# Substitutions at a nanobody interface with archaeal Rpo11

Target, archaeal DNA-directed RNA polymerase subunit Rpo11: MDGINVIKNESKELILEFEDGDTTIPDMIAAELSGNDDVVFTGVTKDHPETGKPQLIIKTNKKKAAETLEKALEALDEKIAEIKKGINAKQ

Starting nanobody (VHH): EVQLVESGGGLVQPGRSLTLSCAASGFEDIDAMYGWYRQAPGKQRELVAAITYNMSGSADSVKGRFTISRDNAKNSIYLQMNSLRPEDTALYYCAAEHKYEGMDLYWGQGTQVTVSS

Predicted complex (target, then binder):
């Protein structure tokens, strides 16, 4: 199972559905995207709040939504790497 | 079938407010995403604000000034435009799309907003 379904993939709109009902990962991504001025609309929603799978929605104004997502994922990777350095820093 | 009818446009002075309305019909809407778009002369149409049943957002150029909202009981979508500026002059379109259908946007005919002294 790949864990993610692509619901919509247009130039300035991307909708991903997560097979896992937990919203932690998509919420983290949406938070990172919210700091991007080109992102008009991002967030995590469910068709059925109690039983539905979470969907991450991204709408951009100028840049491709997929590229914008990739940039957000790279930023999250960097944050994780900084945490690992802080723990393992033999300063 | 699916119809979107905009209203509320007009000529206003800078700094004033307008509320645009979009009456939607023929559309069952838990899966719907609505948006307000605008197109100024000679420019590309741009997304100004978007809303689902439980989330909304607006473009950076209008953030803090424009607010989208919806009234599901009336099948209506609104754009509250405050602190209007001459650069907000455009033809404003209401649009709707199904989350699960690809490129099928449904458009209204547009309502003109002109901000001028």
């Amino acid at each position: 199972m790949d864990g993610i379904n692509v619901i919509k993939n247009e130039s300035k709109e991307l909708i991903l559905e997560f097979e896992d009902g937990d919203t932690t990962i998509p919420d983290m991504i949406a938070a990172e995207l919210s700091g991007n001025d080109d992102v008009v609309f991002t967030g995590v929603t469910k068709d059925h709040p109690e039983t539905g799978k979470p969907q991450l929605i991204i709408k951009t104004n100028k840049k491709k939504a997929a590229e914008t997502l990739e940039k957000a994922l790279e930023a999250l990777d960097e944050k994780i790497a900084e945490i690992k350095k802080g723990i393992n820093a033999k300063q | 079938e699916v119809q979107l009818v905009e209203s509320g446009g007009g000529l206003v002075q800078p700094g004033r407010s307008l509320t645009l309305s979009c009456a939607a019909s023929g559309f069952e809407d838990i899966d719907a995403m609505y948006g307000w778009y605008r197109q100024a002369p000679g420019k590309q149409r741009e997304l100004v604000a978007a809303i689902t049943y439980n989330m909304s957002g607006s473009a950076d150029s209008v953030k803090g000034r424009f607010t989208i909202s919806r009234d599901n009981a009336k099948n209506s979508i609104y754009l509250q435009m405050n602190s209007l500026r001459p650069e907000d002059t455009a033809l404003y379109y209401c649009a709707a799309e199904h989350k699960y259908e690809g490129m099928d946007l449904y458009w209204g005919q547009g309502t003109q907003v002109t901000v001028s002294s």

The site spans several target strands and their adjoining loops. It includes the hydrophobic target residues I15, V40, F41 and I57, the charged K8, E13 and K59, and a loop running from K46 to E50. All structures and outcomes described here are computational predictions for the interface, not measurements.

Numbering is sequential along each chain and follows no antibody scheme. Residues belong to the binder unless labelled as the target's. Each design is compared with the template, the best design up to that point.

## Charged positions in CDR1 and CDR3

Design 1 carries D31E in CDR1, lengthening an aspartate that lies near the like-charged target D47. Predicted affinity decreases, and the binder can no longer be placed reliably. The longer side chain retains the negative charge and may bring it closer to the target carboxylate.

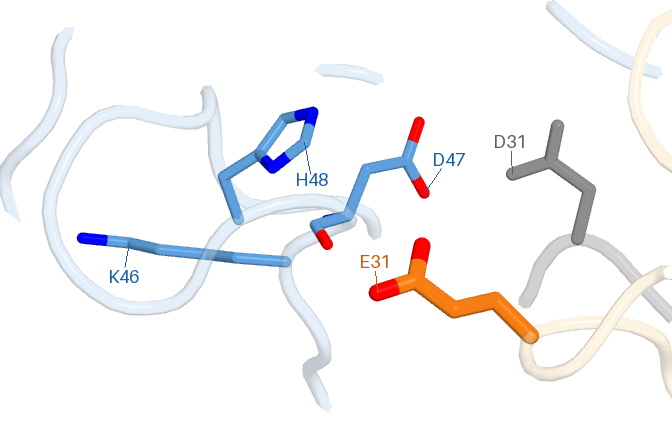
D31E overlaid on the template pose near target K46, D47 and H48, with the old side chain in gray, the new one in orange and target residues in blue. In every panel, a dashed line is a polar contact in that particular model; the text counts only contacts that most of the models share.

Design 2 introduces E97W in CDR3, where the glutamate forms salt bridges with target K8 and K59 and lies near target E13. The variant is expected to be a much weaker binder, and its orientation is uncertain. Loss of charge pairing with the lysines is a likely cause.

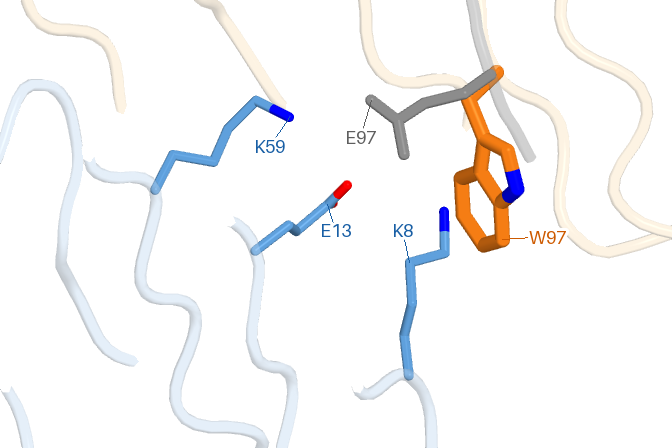
E97W overlaid on the template pose, with target K8, E13 and K59.

## CDR2 and the surface around target F41

In design 3, G57Y replaces a CDR2 glycine that only grazes target V40 and F41. Predicted affinity decreases sharply, and no dependable binding mode emerges. There may be no room for a side chain here, or the loop may need a backbone conformation that favors glycine.

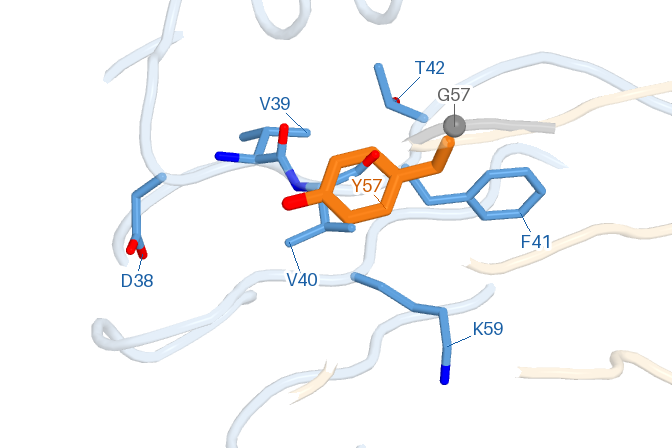
G57Y overlaid on the template pose, with target D38 to T42 and K59.

Design 4 makes the CDR2 substitution T52L at a threonine resting against target F41. It is expected to enhance affinity and becomes the template. L52 contacts both target F41 and I57, suggesting that a larger, nonpolar side chain better suits this hydrophobic surface. Elsewhere, M33 gains contact with target E13 and Y53 with target T45. L47 loses its contact with target K59 and its backbone hydrogen bond to target N61, and N54 no longer bonds to target T45.

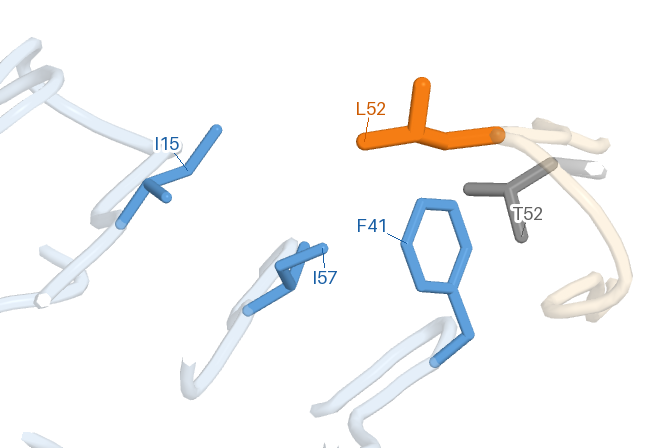
T52L with target I15, F41 and I57.

Design 5 combines I30F and M33F in CDR1 with I51L in CDR2. I30 has no consistent target contact, M33 lies against target E13, F41 and K59, and I51 just reaches target F41. Predicted affinity decreases greatly, leaving the modelled complex unreliable. A rigid ring may fit poorly where flexible M33 sat, although the substitutions' effects cannot be separated.

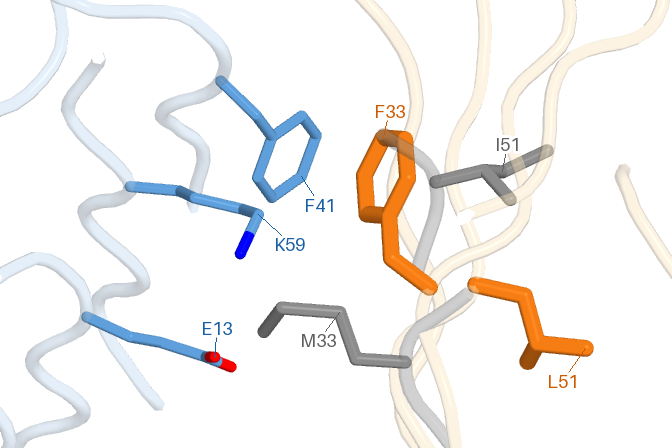
M33F and I51L with target E13, F41 and K59.

## The middle of CDR3 and the edge of CDR2

Design 6 introduces K99V in CDR3, replacing a lysine that contacts target I15 and hydrogen bonds to target Q55. Predicted affinity increases, and the substitution is carried forward. V99 only brushes target T45, so its own contacts do not explain the gain. Y100 now packs against target Q55 and D60 against target D37, while A50 loses contact with target K59 and H98 loses its backbone hydrogen bond to target K8. The valine may act indirectly, by altering how the loop sits.

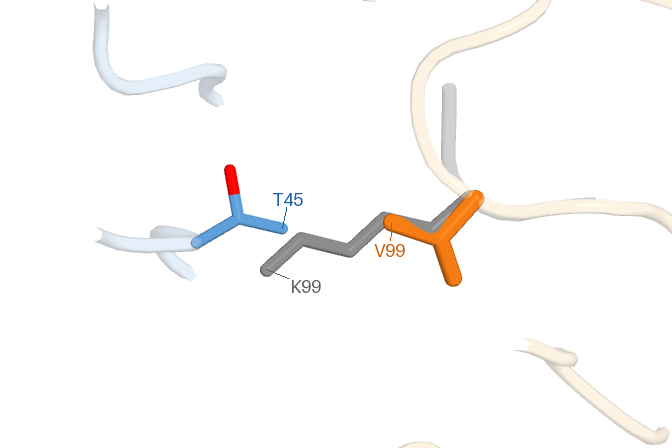
K99V near target T45, with the previous binder overlaid on the new pose.

In design 7, Y100G removes a CDR3 ring that contacts target T45, H48, P49 and Q55, along with a hydrogen bond to the backbone of target K46. Predicted affinity is essentially unchanged, and the template keeps tyrosine. G100 forms a backbone hydrogen bond to target Q55. This may compensate, or the ring may contribute less than its contacts suggest.

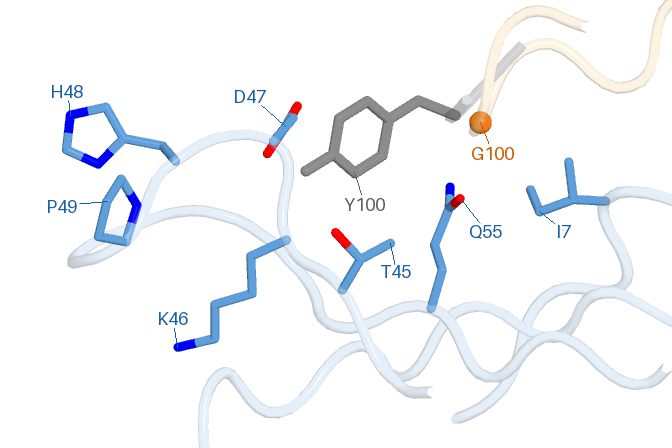
Y100G with target I7, T45 to P49 and Q55.

Design 8 carries S56T, at a CDR2 serine in marginal contact with target F41. It is expected to bind about as well as the template and is not retained. The threonine is equally peripheral, so its extra methyl group probably finds little to pack against.

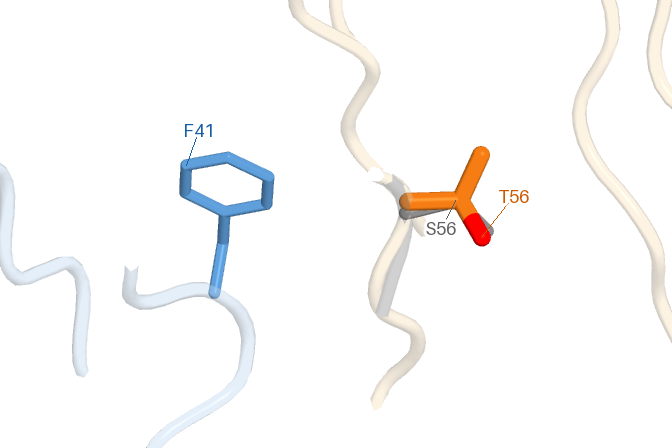
S56T with target F41.

Design 9 combines E97F, Y100A and G102S in CDR3. E97 pairs with target K8 and K59, Y100 lies against target T45, H48, P49 and Q55, and G102 skims target I7 and K8. The combination is expected to reduce affinity severely, and its contacts cannot be assigned with confidence. Loss of the E97 salt bridges is the likeliest cause, given the results for E97W and Y100G, but this design does not isolate it.

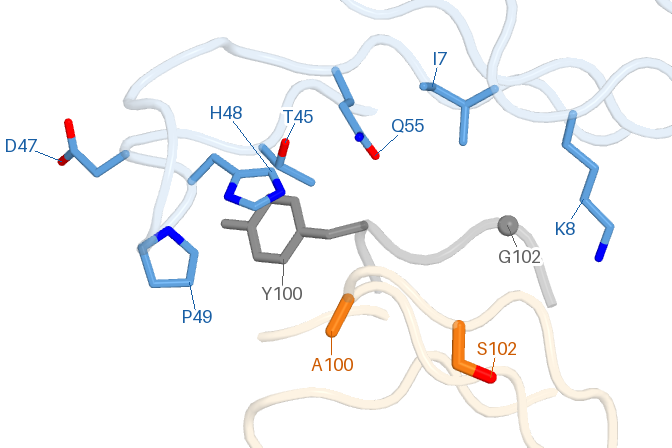
Y100A and G102S overlaid on the template pose, with target I7, K8, T45, D47 to P49 and Q55.

Design 10 makes the substitution Y100H, again replacing the tyrosine beside the target's K46 to P49 stretch. Predicted affinity stays about level, and the template is unchanged. H100 contacts target T45, K46, D47 and Q55, with both backbone and side-chain hydrogen bonding to that glutamine. Tyrosine, glycine and histidine thus appear to offer comparable ways of meeting this region.

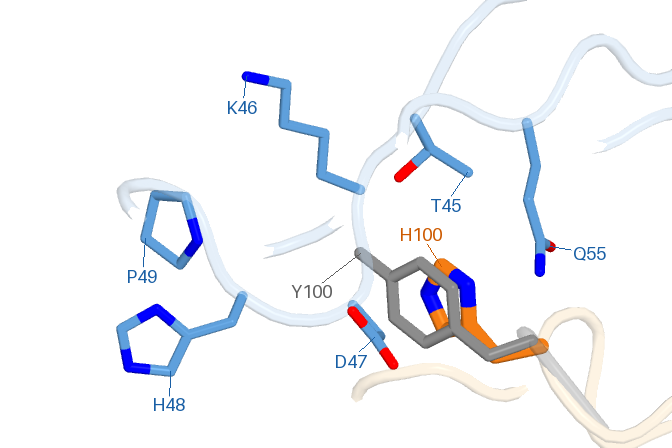
Y100H with target T45 to P49 and Q55.

## Positions facing target V40 and the lysines

In design 11, G57V places a branched side chain at the CDR2 glycine that lightly touches target V40 and F41. The variant is expected to be a far weaker binder and has no well-defined placement. Since valine fares as poorly as tyrosine, even modest bulk may crowd the target strand or distort the loop.

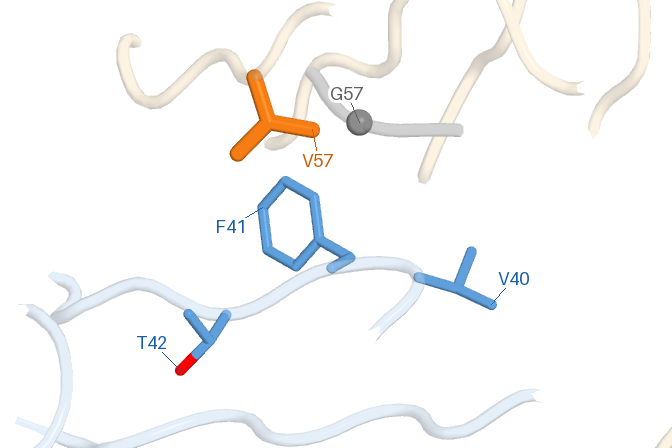
G57V with target V40, F41 and T42.

Design 12 introduces E97V at the CDR3 glutamate bridging target K8 and K59. Predicted affinity decreases steeply, and the binding geometry is unresolved. Valine and tryptophan differ greatly in size but both lack the carboxylate, which points to lost salt bridges more than to bulk. Any relief of repulsion from target E13 is apparently too small to compensate.

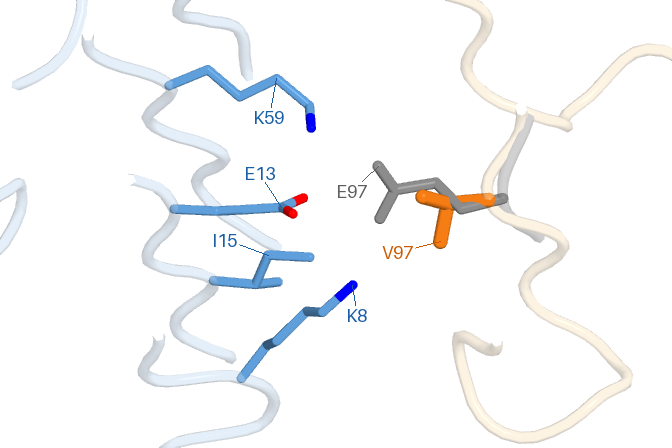
E97V overlaid on the template pose, with target K8, E13, I15 and K59.

Design 13 carries A59M in CDR2, where alanine makes glancing contact with target V40 and N61. No appreciable change in affinity is predicted, and alanine is kept. M59 only grazes target N61, suggesting that its added length goes largely unused. Elsewhere, M103 gains contact with target E10 and Y100 loses contact with target Q55.

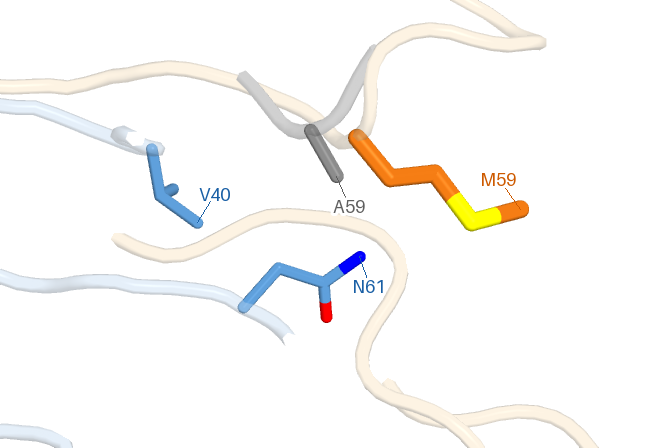
A59M with target V40 and N61.

## Both flanks of the site

Design 14 combines G57L in CDR2 with E97D and D104N in CDR3. G57 borders target V40 and F41, E97 pairs with target K8 and K59, and D104 lies near the like-charged target E10. Predicted affinity decreases greatly, with no trustworthy model of the complex. G57L could account for this, judging by the other replacements of that glycine. The shorter aspartate might also reach the target lysines less well, but the separate effects of E97D and D104N are unknown.

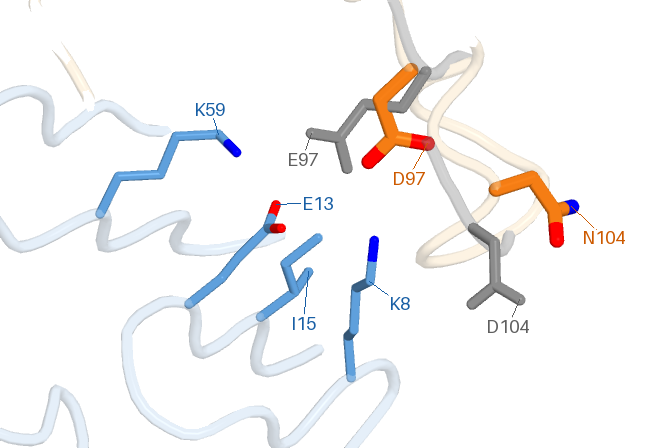
E97D and D104N overlaid on the template pose, with target K8, E13, I15 and K59.

Design 15 combines S58Y in CDR2 with E101Y and M103N in CDR3. S58 shares a backbone-to-backbone hydrogen bond with target V40, E101 just reaches target I7, and M103 makes a backbone hydrogen bond to target K8. The variant is expected to be a stronger binder and becomes the template. Y58 and N103 preserve those hydrogen bonds, while Y101 lightly touches target I7, P49 and E50. Removing a negative charge near the acidic target loop may help, but the contacts offer no clear explanation, and no single substitution can be credited.

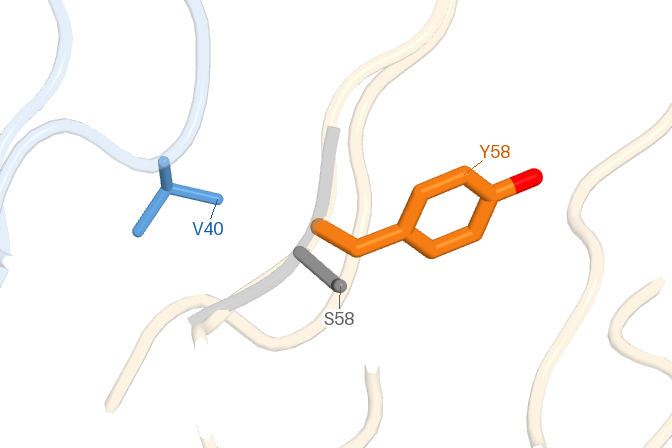
S58Y with target V40.

Design 16 applies S56T to this template, in which the CDR2 serine still only brushes target F41. Predicted affinity is about the same, and serine is retained. T56 makes the same marginal contact, consistent with a position at the rim of the interface.

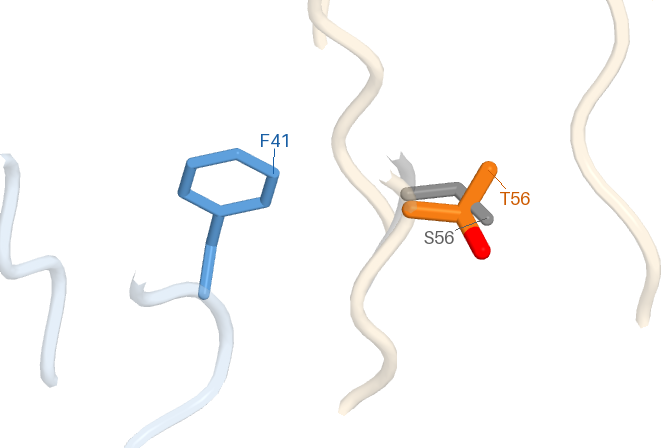
S56T beside target F41.

## The resulting interface

Design 15 is the best overall and is expected to be a much stronger binder than the starting nanobody. It carries T52L, S58Y, K99V, E101Y and M103N.

Final sequence: EVQLVESGGGLVQPGRSLTLSCAASGFEDIDAMYGWYRQAPGKQRELVAAILYNMSGYADSVKGRFTISRDNAKNSIYLQMNSLRPEDTALYYCAAEHVYYGNDLYWGQGTQVTVSS

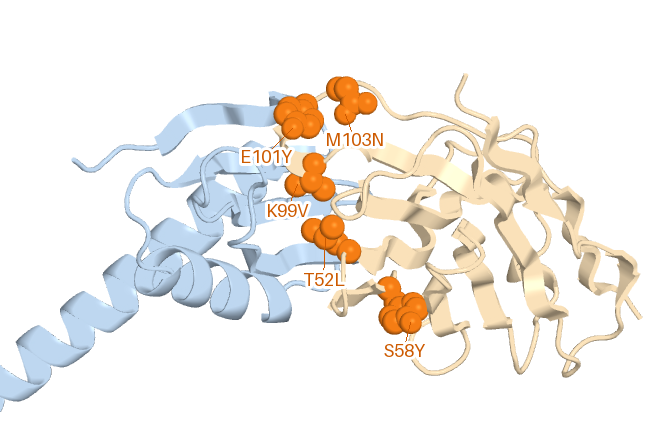
The whole final complex, with the target in pale blue, the binder in pale orange and side chains that differ from the start as orange spheres.

The predictions favor nonpolar coverage of the target's strands. In the final model, M33, A50 and M55 meet target F41, M33 and V99 contact target I57, and framework L47 lies against target V40 and K59. Leucine at 52 and valine at 99 each increase predicted affinity, although their partners vary between models, with L52 now resting on target T45.

They also favor glutamate at 97, paired with target K8 and K59. Hydrogen bonds add to this from framework Y37 to target K59, and through the backbone from Y58 to target V40 and from N103 to target K8. Y58, Y101 and N103 are supported only as a set. Position 100 accepts tyrosine, histidine or glycine, and the larger side chains tried at 56 and 59 bring no predicted gain.

The changes the predictions most clearly disfavor are adding a side chain at G57 and replacing E97 with an uncharged, hydrophobic residue. D31E and the combination of I30F, M33F and I51L are also expected to reduce affinity.